The target is a lipoate-protein ligase from the TACK group of archaea, and the sequence shown may be only one domain of it. Enzymes of this family attach lipoate to the proteins that need it. The binder is a nanobody, a single antibody domain that grips mainly through three loops, CDR1 to CDR3. Everything here about structure, binding and outcome is computed, not measured in a laboratory.

Target sequence: MKVIRSKAGKTLEIRLELDGNLIKEVEISGDFMVFPSDAIEELERKLKGRALGEHEGVVREVLRKAELVGITEDDIIDAIWDVAGS
Starting nanobody: QVQLVESGGGLVQAGDSLRLSCAASGRTDSITMMGWFRQAPGKERERVASIEWSGGITDYADSVKGRFTISRDNAKRTLYLQMNTLKPEDTAVYYCAALDENAQLYWGQGTQVTVSS

Backbone model:
């Protein structure tokens, strides 16, 4: 697990598990808000089985219909890159 | 196994353009994606733009969309970043990055871009 601060000072927590280049598990949490409330769970589900790097498009697609408060789509994309690069 | 060398940085004025280059060498046949990241003093490193090696799908950070263009030249194994309408907020060290098929990330040493008002 890795904890990352967004540019707005909100906490964004990422747990990432890879199998080769594929995302095996991902958990996304923090002190941000999202509407609808299950949008992050949908994102986590859609990221499973995708190659690292493809997460950029998946984040854009899933969260296009969501409202985020405290973080941005870029924050999530960047946090996944940061965790994968550790 | 992959070496990345950035060039093209410098000091420019707001509104100017710059083009960054990244020459890739070594075992480049397993690269699946490349991109540009940047880090300003006292800030976290952030993604600027990315390009999937196969298919050429790109993504941009919201802060640069419409102003920056990522591209590549397969024959030269070179990645580019065209930066138009530069702002003081774009001041940072810009890093080239490559991702291989095993999710290994490779980084260049960076090139400084400074935009004065």
């Amino acid at each position: 697990m890795k904890v990352i601060r967004s540019k707005a000072g909100k906490t964004l927590e990422i747990r990432l598990e890879l199998d080769g280049n594929l995302i095996k598990e991902v958990e996304i949490s923090g002190d941000f808000m999202v509407f609808p409330s299950d949008a992050i769970e949908e994102l986590e589900r859609k990221l499973k089985g995708r190659a690292l790097g493809e997460h950029e498009g998946v984040v854009r697609e899933v969260l296009r219909k969501a409202e985020l408060v405290g973080i941005t789509e870029d924050d999530i994309i960047d946090a996944i890159w940061d965790v994968a690069g550790s | 196994q992959v070496q990345l060398v950035e060039s093209g940085g410098g000091l420019v004025q707001a509104g100017d353009s710059l083009r960054l280059s990244c020459a890739a060498s070594g075992r480049t046949d397993s690269i699946t994606m490349m991109g540009w990241f940047r880090q300003a003093p006292g800030k976290e490193r952030e993604r600027v733009a990315s390009i999937e090696w196969s298919g050429g799908i790109t993504d941009y950070a919201d802060s640069v969309k419409g102003r920056f263009t990522i591209s590549r030249d397969n024959a030269k194994r070179t990645l580019y970043l065209q930066m138009n309408t530069l702002k003081p907020e774009d001041t940072a060290v810009y890093y080239c990055a490559a991702l291989d098929e095993n999710a290994q990330l490779y980084w260049g040493q960076g090139t400084q871009v400074t935009v004065s008002s």

Residues are numbered sequentially along each chain. What does the site look like? On the target, it is a largely acidic patch with a greasy center. Glu56, Asp74, Asp78 and Asp82 supply negative charge, Arg60 supplies a positive one, and Trp81 offers a broad aromatic surface, with Leu52, Gly53 and Asn21 nearby.

How does the starting nanobody sit there? Its Met33, Phe37, Leu99 and Leu105 all pack against target Trp81. Its Arg47 forms salt bridges with target Glu56, Asp74 and Asp78, and its Asp59 pairs with target Arg60. Its Ser50 hydrogen-bonds to target Glu56. The backbones of its Tyr60 and Asp62 hydrogen-bond to target Arg60 and Asp74. This design is the first incumbent.

Start in CDR3. What does Glu101→Leu do, when the old glutamate only grazes target Asn21? The variant scores level with the incumbent, which stays. The leucine grazes the same asparagine, and so slight a contact probably leaves little to gain or lose.

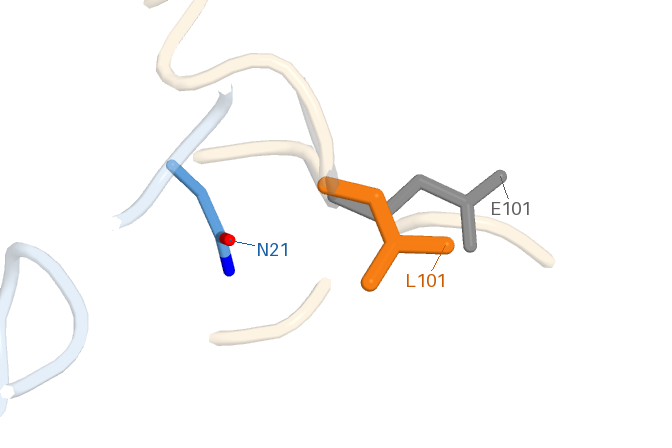
Glu101→Leu beside target Asn21, with the old side chain gray, the new one orange and the target's residues blue. Each close-up shows one of several predicted models, with close polar atoms joined by dashes; a bond that most other predictions lack is treated as absent in the text.

Now consider Leu99→Phe + Leu105→Ile, also in CDR3. Leu99 packs on target Leu52 and Trp81, and Leu105 on Trp81. Can the pair be exchanged? The variant scores far below the incumbent, which is kept. No reliable placement emerges, so new contacts can't be read. The larger phenylalanine may crowd the site, but the two replacements aren't separated here.

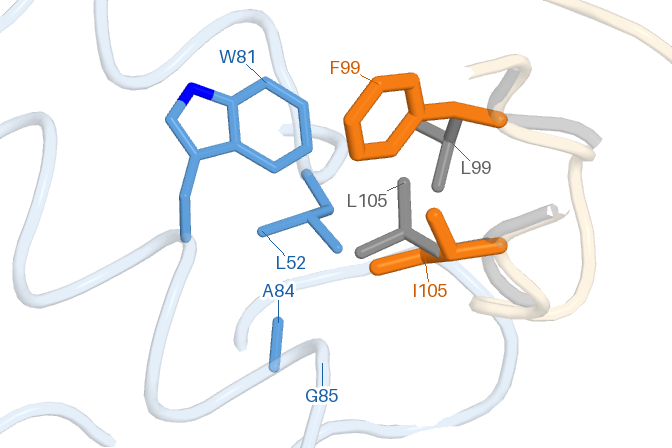
Leu99→Phe + Leu105→Ile laid onto the earlier design's pose, with target Leu52, Trp81, Ala84 and Gly85.

What if Leu99→Phe comes instead with Asp59→Tyr in CDR2? The old aspartate packs on target Glu56, despite their like charges, and forms a salt bridge with target Arg60. This variant is expected to be a much weaker binder, and the incumbent stands. Its pose is too uncertain to interpret. Tyrosine can't replace the negative charge facing Arg60, which may be part of the trouble.

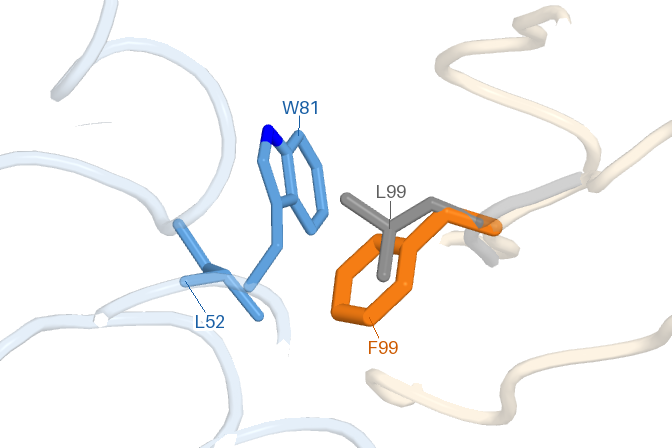
Leu99→Phe laid onto the earlier design's pose, with target Leu52 and Trp81.

Would a positive charge suit the acidic patch? Try Ser50→Lys in CDR2, where the serine hydrogen-bonds to target Glu56. The replacement is computed to be highly unfavorable, so serine remains. The prediction settles on no trustworthy arrangement. Opposite charge alone doesn't rescue it; lysine's much greater length is a plausible obstacle.

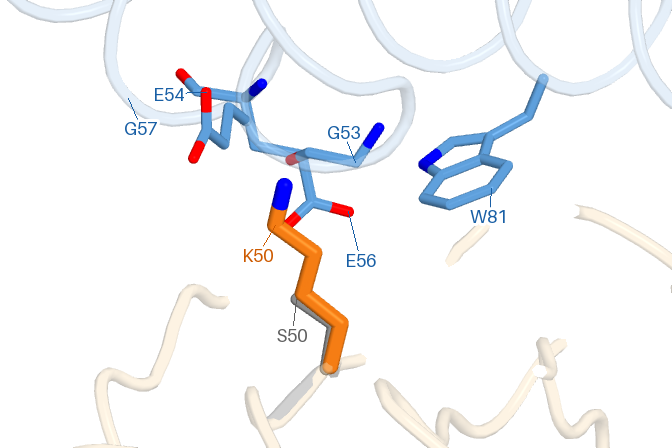
Ser50→Lys laid onto the earlier design's pose, with target Gly53, Glu54, Glu56, Gly57 and Trp81.

Is a smaller polar change easier? Take Ser50→Asn + Asn102→Gln. Ser50 has its hydrogen bond to target Glu56, while Asn102, in CDR3, only brushes target Gly20 and Asn21. The variant scores far below the incumbent, which doesn't change. Its contacts can't be resolved. Both new side chains are larger than the old, so either could disturb the fit.

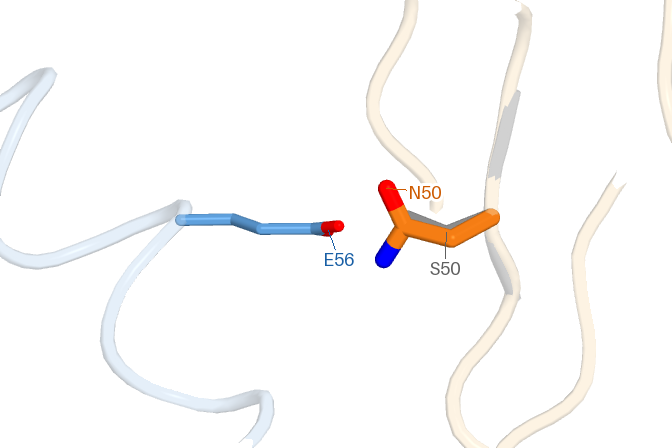
Ser50→Asn laid onto the earlier design's pose, with target Glu56.

What about Ser50→Leu + Asp59→Gly? One replaces the serine that bonds to target Glu56; the other removes the side chain that pairs with target Arg60. Together they are expected to hurt binding badly, and the incumbent holds. No dependable interface is predicted. Leucine can't make the side-chain hydrogen bond and glycine can't make the salt bridge, so both losses may matter.

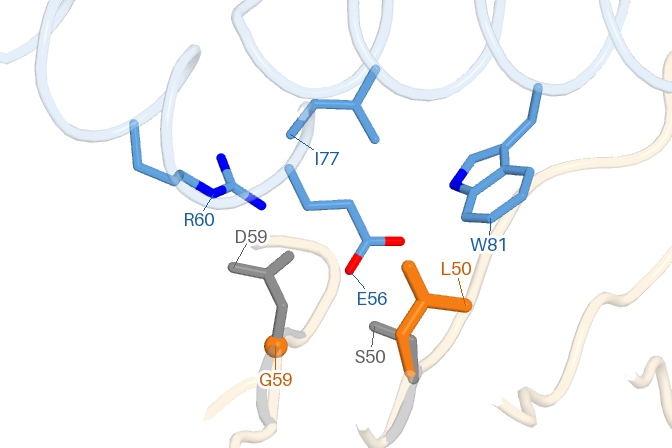
Ser50→Leu + Asp59→Gly laid onto the earlier design's pose, with target Glu56, Arg60, Ile77 and Trp81.

Back in CDR3, Ala103 packs on target Asn21. Does a longer nonpolar side chain, Ala103→Met, serve better there? It is computed to be strongly unfavorable, and alanine is retained. The new position can't be read with confidence. Methionine is far bulkier than alanine, so a lack of room is the likely reason.

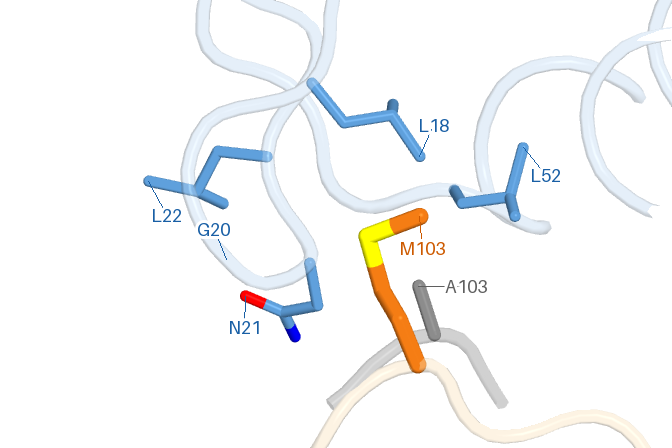
Ala103→Met laid onto the earlier design's pose, with target Leu18, Gly20, Asn21, Leu22 and Leu52.

Suppose CDR2 carries Ser50→Arg + Asp59→Tyr. The serine's bond to target Glu56 and the aspartate's salt bridge with target Arg60 are both at stake. The variant scores far below the incumbent, which stays in place. Again the interface is left unresolved. Arginine is long, and tyrosine lacks the aspartate's charge; the test doesn't say which costs more.

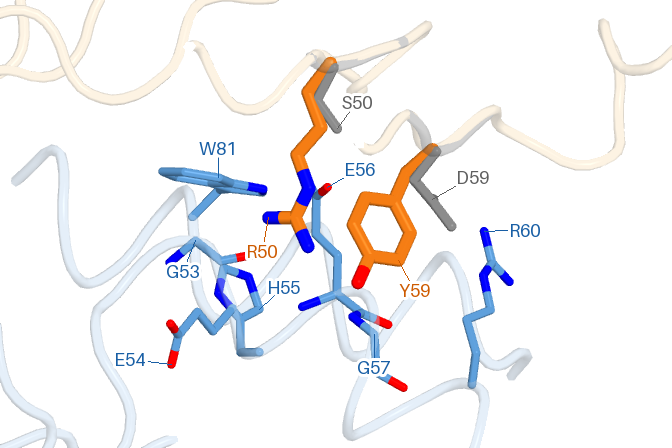
Ser50→Arg + Asp59→Tyr laid onto the earlier design's pose, with target Gly53, Glu54, His55, Glu56, Gly57, Arg60 and Trp81.

Can a flexible nonpolar side chain stand in for the leucine that packs on target Leu52 and Trp81? The replacement is Leu99→Met, alone. It is expected to be a weaker binder, a plain loss rather than a large one, and leucine stays. The new contacts are uncertain. Since methionine is also nonpolar, leucine's compact, branched shape may be what matters.

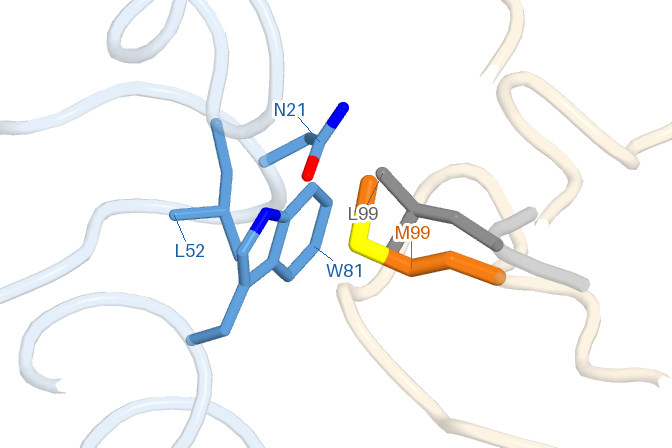
Leu99→Met with target Asn21, Leu52 and Trp81.

Next, Glu52→Asp + Asp59→Gly, both in CDR2. Glu52 touches target Glu54 only lightly, whereas Asp59 holds target Arg60. What follows? Binding is predicted to suffer greatly, and the incumbent survives. No firm pose is available for comparison. Losing the charge opposite Arg60 is a reasonable suspect, though Glu52→Asp changes at the same time.

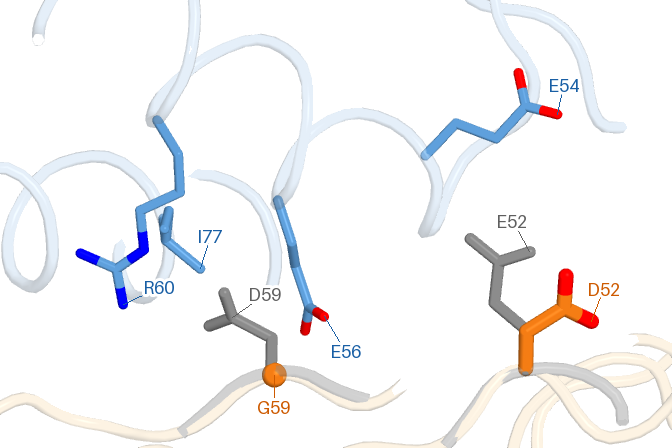
Glu52→Asp + Asp59→Gly laid onto the earlier design's pose, with target Glu54, Glu56, Arg60 and Ile77.

Does CDR3 accept Ala103→Ser + Leu105→Phe? The alanine packs on target Asn21 and the leucine on target Trp81. The variant scores far below the incumbent, so neither replacement is carried forward. Where the new side chains settle is unclear. Phenylalanine's added bulk could be at fault, but serine's polarity can't be excluded.

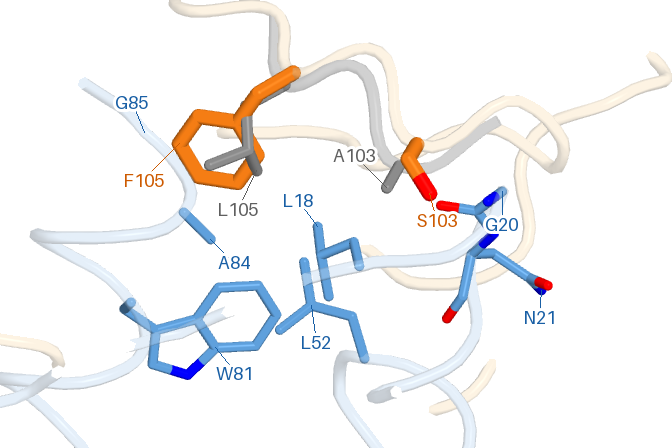
Ala103→Ser + Leu105→Phe laid onto the earlier design's pose, with target Leu18, Gly20, Asn21, Leu52, Trp81, Ala84 and Gly85.

And Ser50→Trp + Leu99→Arg? The first replaces the small partner of target Glu56, the second the nonpolar partner of target Leu52 and Trp81. This is computed to be very unfavorable, and the incumbent remains. The contacts are lost to uncertainty. Tryptophan is much larger than serine, and arginine puts a charge where a greasy side chain was; either may be enough.

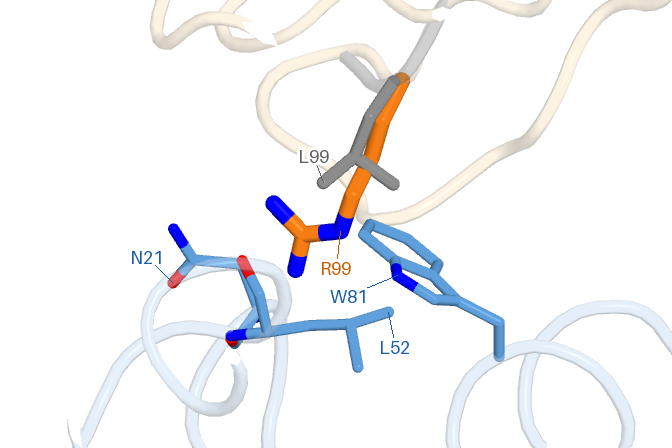
Leu99→Arg laid onto the earlier design's pose, with target Asn21, Leu52 and Trp81.

What if Glu52 keeps its length but loses its charge, as Glu52→Gln? The glutamate only skims target Glu54. This variant scores above the incumbent and takes its place. Glutamine lightly touches target Gly53 as well as Glu54. The likely benefit is one less negative charge beside an acidic residue.

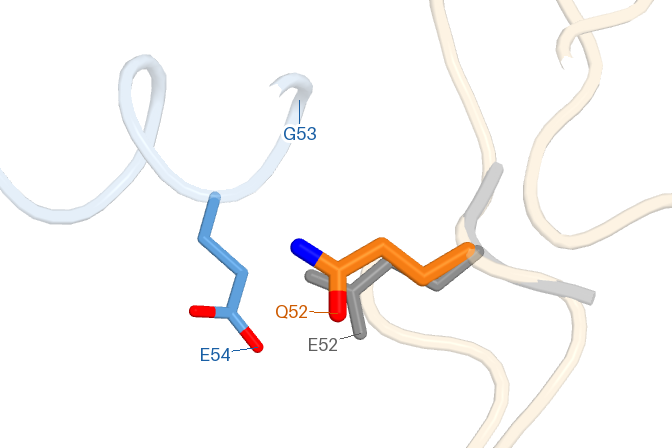
Glu52→Gln with target Gly53 and Glu54.

With Gln52 in place, try Met33→Trp + Leu105→Ile. Met33, in CDR1, packs on target Gly53 and Trp81, and Leu105 packs on Trp81. Does the pair help? It is expected to be a stronger binder, and it becomes the incumbent. Trp33 still packs on Gly53 and Trp81, and now also packs on and hydrogen-bonds to target Glu56. Ile105 keeps its contact with Trp81. Elsewhere, binder Glu46 gains a salt bridge with target Lys7, Gln52 packs on Glu54, and binder Lys65 no longer sits close to target Arg60. The broad, aromatic tryptophan probably contributes, but the gain belongs to the pair.

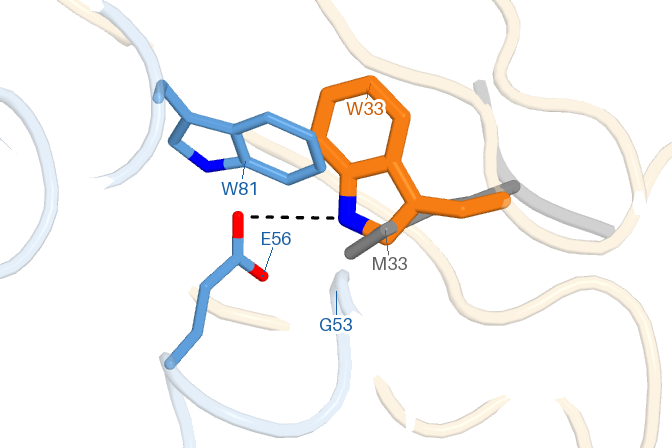
Met33→Trp with target Gly53, Glu56 and Trp81.

Could a smaller aromatic do the same work? The variant is Trp33→Tyr + Asp59→His. Trp33 has the contacts just described; Asp59 now packs on target Glu56 and Arg60 and keeps its salt bridge with Arg60, with target Asp74 also close by. The result scores far below the incumbent, which keeps both residues. No secure pose replaces the old one. Tyrosine offers less surface, and histidine lacks aspartate's negative charge, so the blame can't be divided.

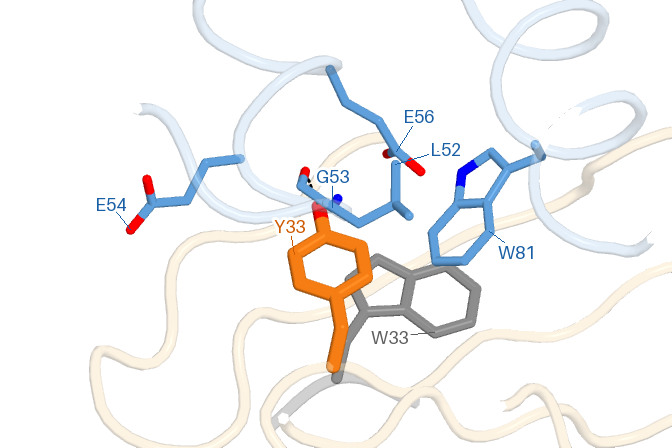
Trp33→Tyr with target Leu52, Gly53, Glu54, Glu56 and Trp81.

What if the charge at position 59 is preserved while Ser50 turns greasy, as Ser50→Leu + Asp59→Glu? Ser50 still hydrogen-bonds to target Glu56, and Asp59 still pairs with target Arg60. Binding is expected to be much weaker, and the incumbent is unchanged. The new interface can't be trusted in detail. Leucine's inability to make the serine's hydrogen bond is one possible cause.

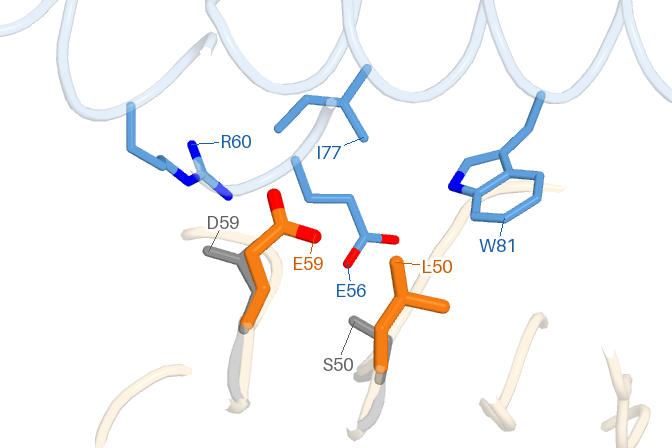
Ser50→Leu + Asp59→Glu laid onto the earlier design's pose, with target Glu56, Arg60, Ile77 and Trp81.

Would an aromatic ring alone, Leu99→Tyr, exploit target Trp81 better than the leucine that packs there and on Leu52? It is computed to be highly unfavorable, and leucine stays. No clear contacts can be assigned to the tyrosine. It is larger and more polar than leucine, which may spoil a compact, nonpolar fit.

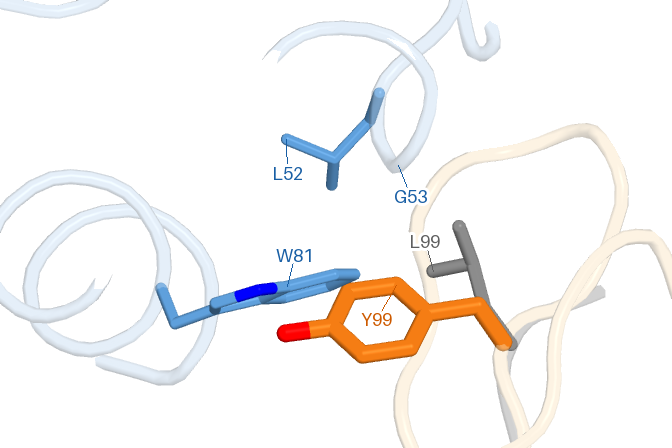
Leu99→Tyr laid onto the earlier design's pose, with target Leu52, Gly53 and Trp81.

Finally, what does Asp59→Glu do by itself, given the aspartate's packing on target Glu56 and Arg60 and its salt bridge with Arg60? The variant scores below the incumbent, a plain loss, so aspartate is kept. Glutamate retains the salt bridge and the packing on Glu56, but not the packing on Arg60. Binder Asp62 gains a salt bridge with Arg60, while binder Glu46 loses its own with target Lys7 and binder Lys65 moves close to Arg60, like charge to like. Glutamate's extra length may upset the local fit, though these mixed contacts don't fully settle it.

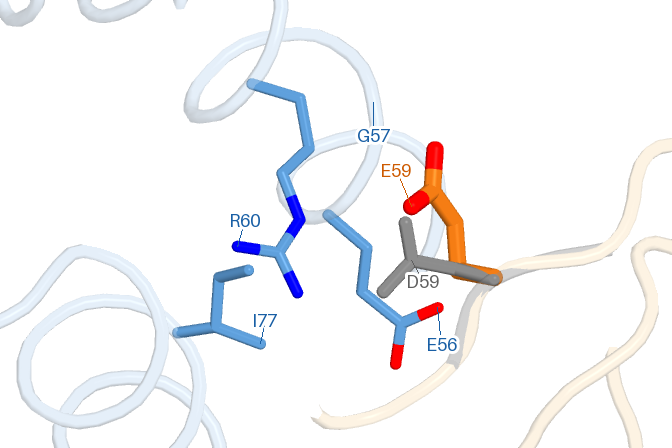
Asp59→Glu with target Glu56, Gly57, Arg60 and Ile77.

Which design stands at the end? It is the start plus Met33→Trp + Glu52→Gln + Leu105→Ile. It scores far above the starting design, and its predicted interface carries moderate confidence.

Final nanobody: QVQLVESGGGLVQAGDSLRLSCAASGRTDSITWMGWFRQAPGKERERVASIQWSGGITDYADSVKGRFTISRDNAKRTLYLQMNTLKPEDTAVYYCAALDENAQIYWGQGTQVTVSS

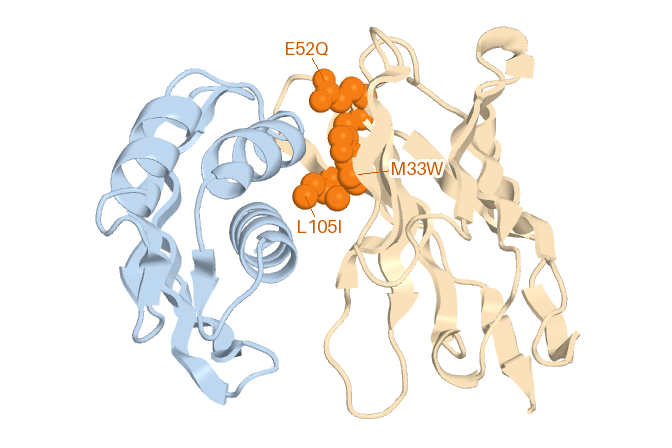
The whole final complex, with the target pale blue, the binder pale orange, and the side chains that differ from the start shown as orange spheres.

So what does this target want from a binder? The predictions favor a nonpolar cluster over target Trp81. At binder position 99, that means leucine: methionine and tyrosine each lose on their own. At 105, isoleucine is compatible with the best design, while phenylalanine appears only in a failed pair. At 33, tryptophan is favored, though it arrived with Ile105, and tyrosine was tried only alongside a change at 59.

Around that cluster, the predictions favor small size and well-placed charge. Position 50 wants serine, small and able to hydrogen-bond to target Glu56; lysine fails alone, and every other substitute fails in company. Position 59 wants aspartate facing target Arg60, since even glutamate loses. Position 103 wants alanine; methionine is too much, and serine remains unsettled. Position 52 favors neutral glutamine near target Glu54. Arg47, never varied, keeps its salt bridges with target Glu56 and Asp74 in the final model.

What should be avoided? Bulk at 50 or 103, polar or oversized side chains at 99, and the loss of negative charge at 59, with the caution that this last change was tested only in combinations.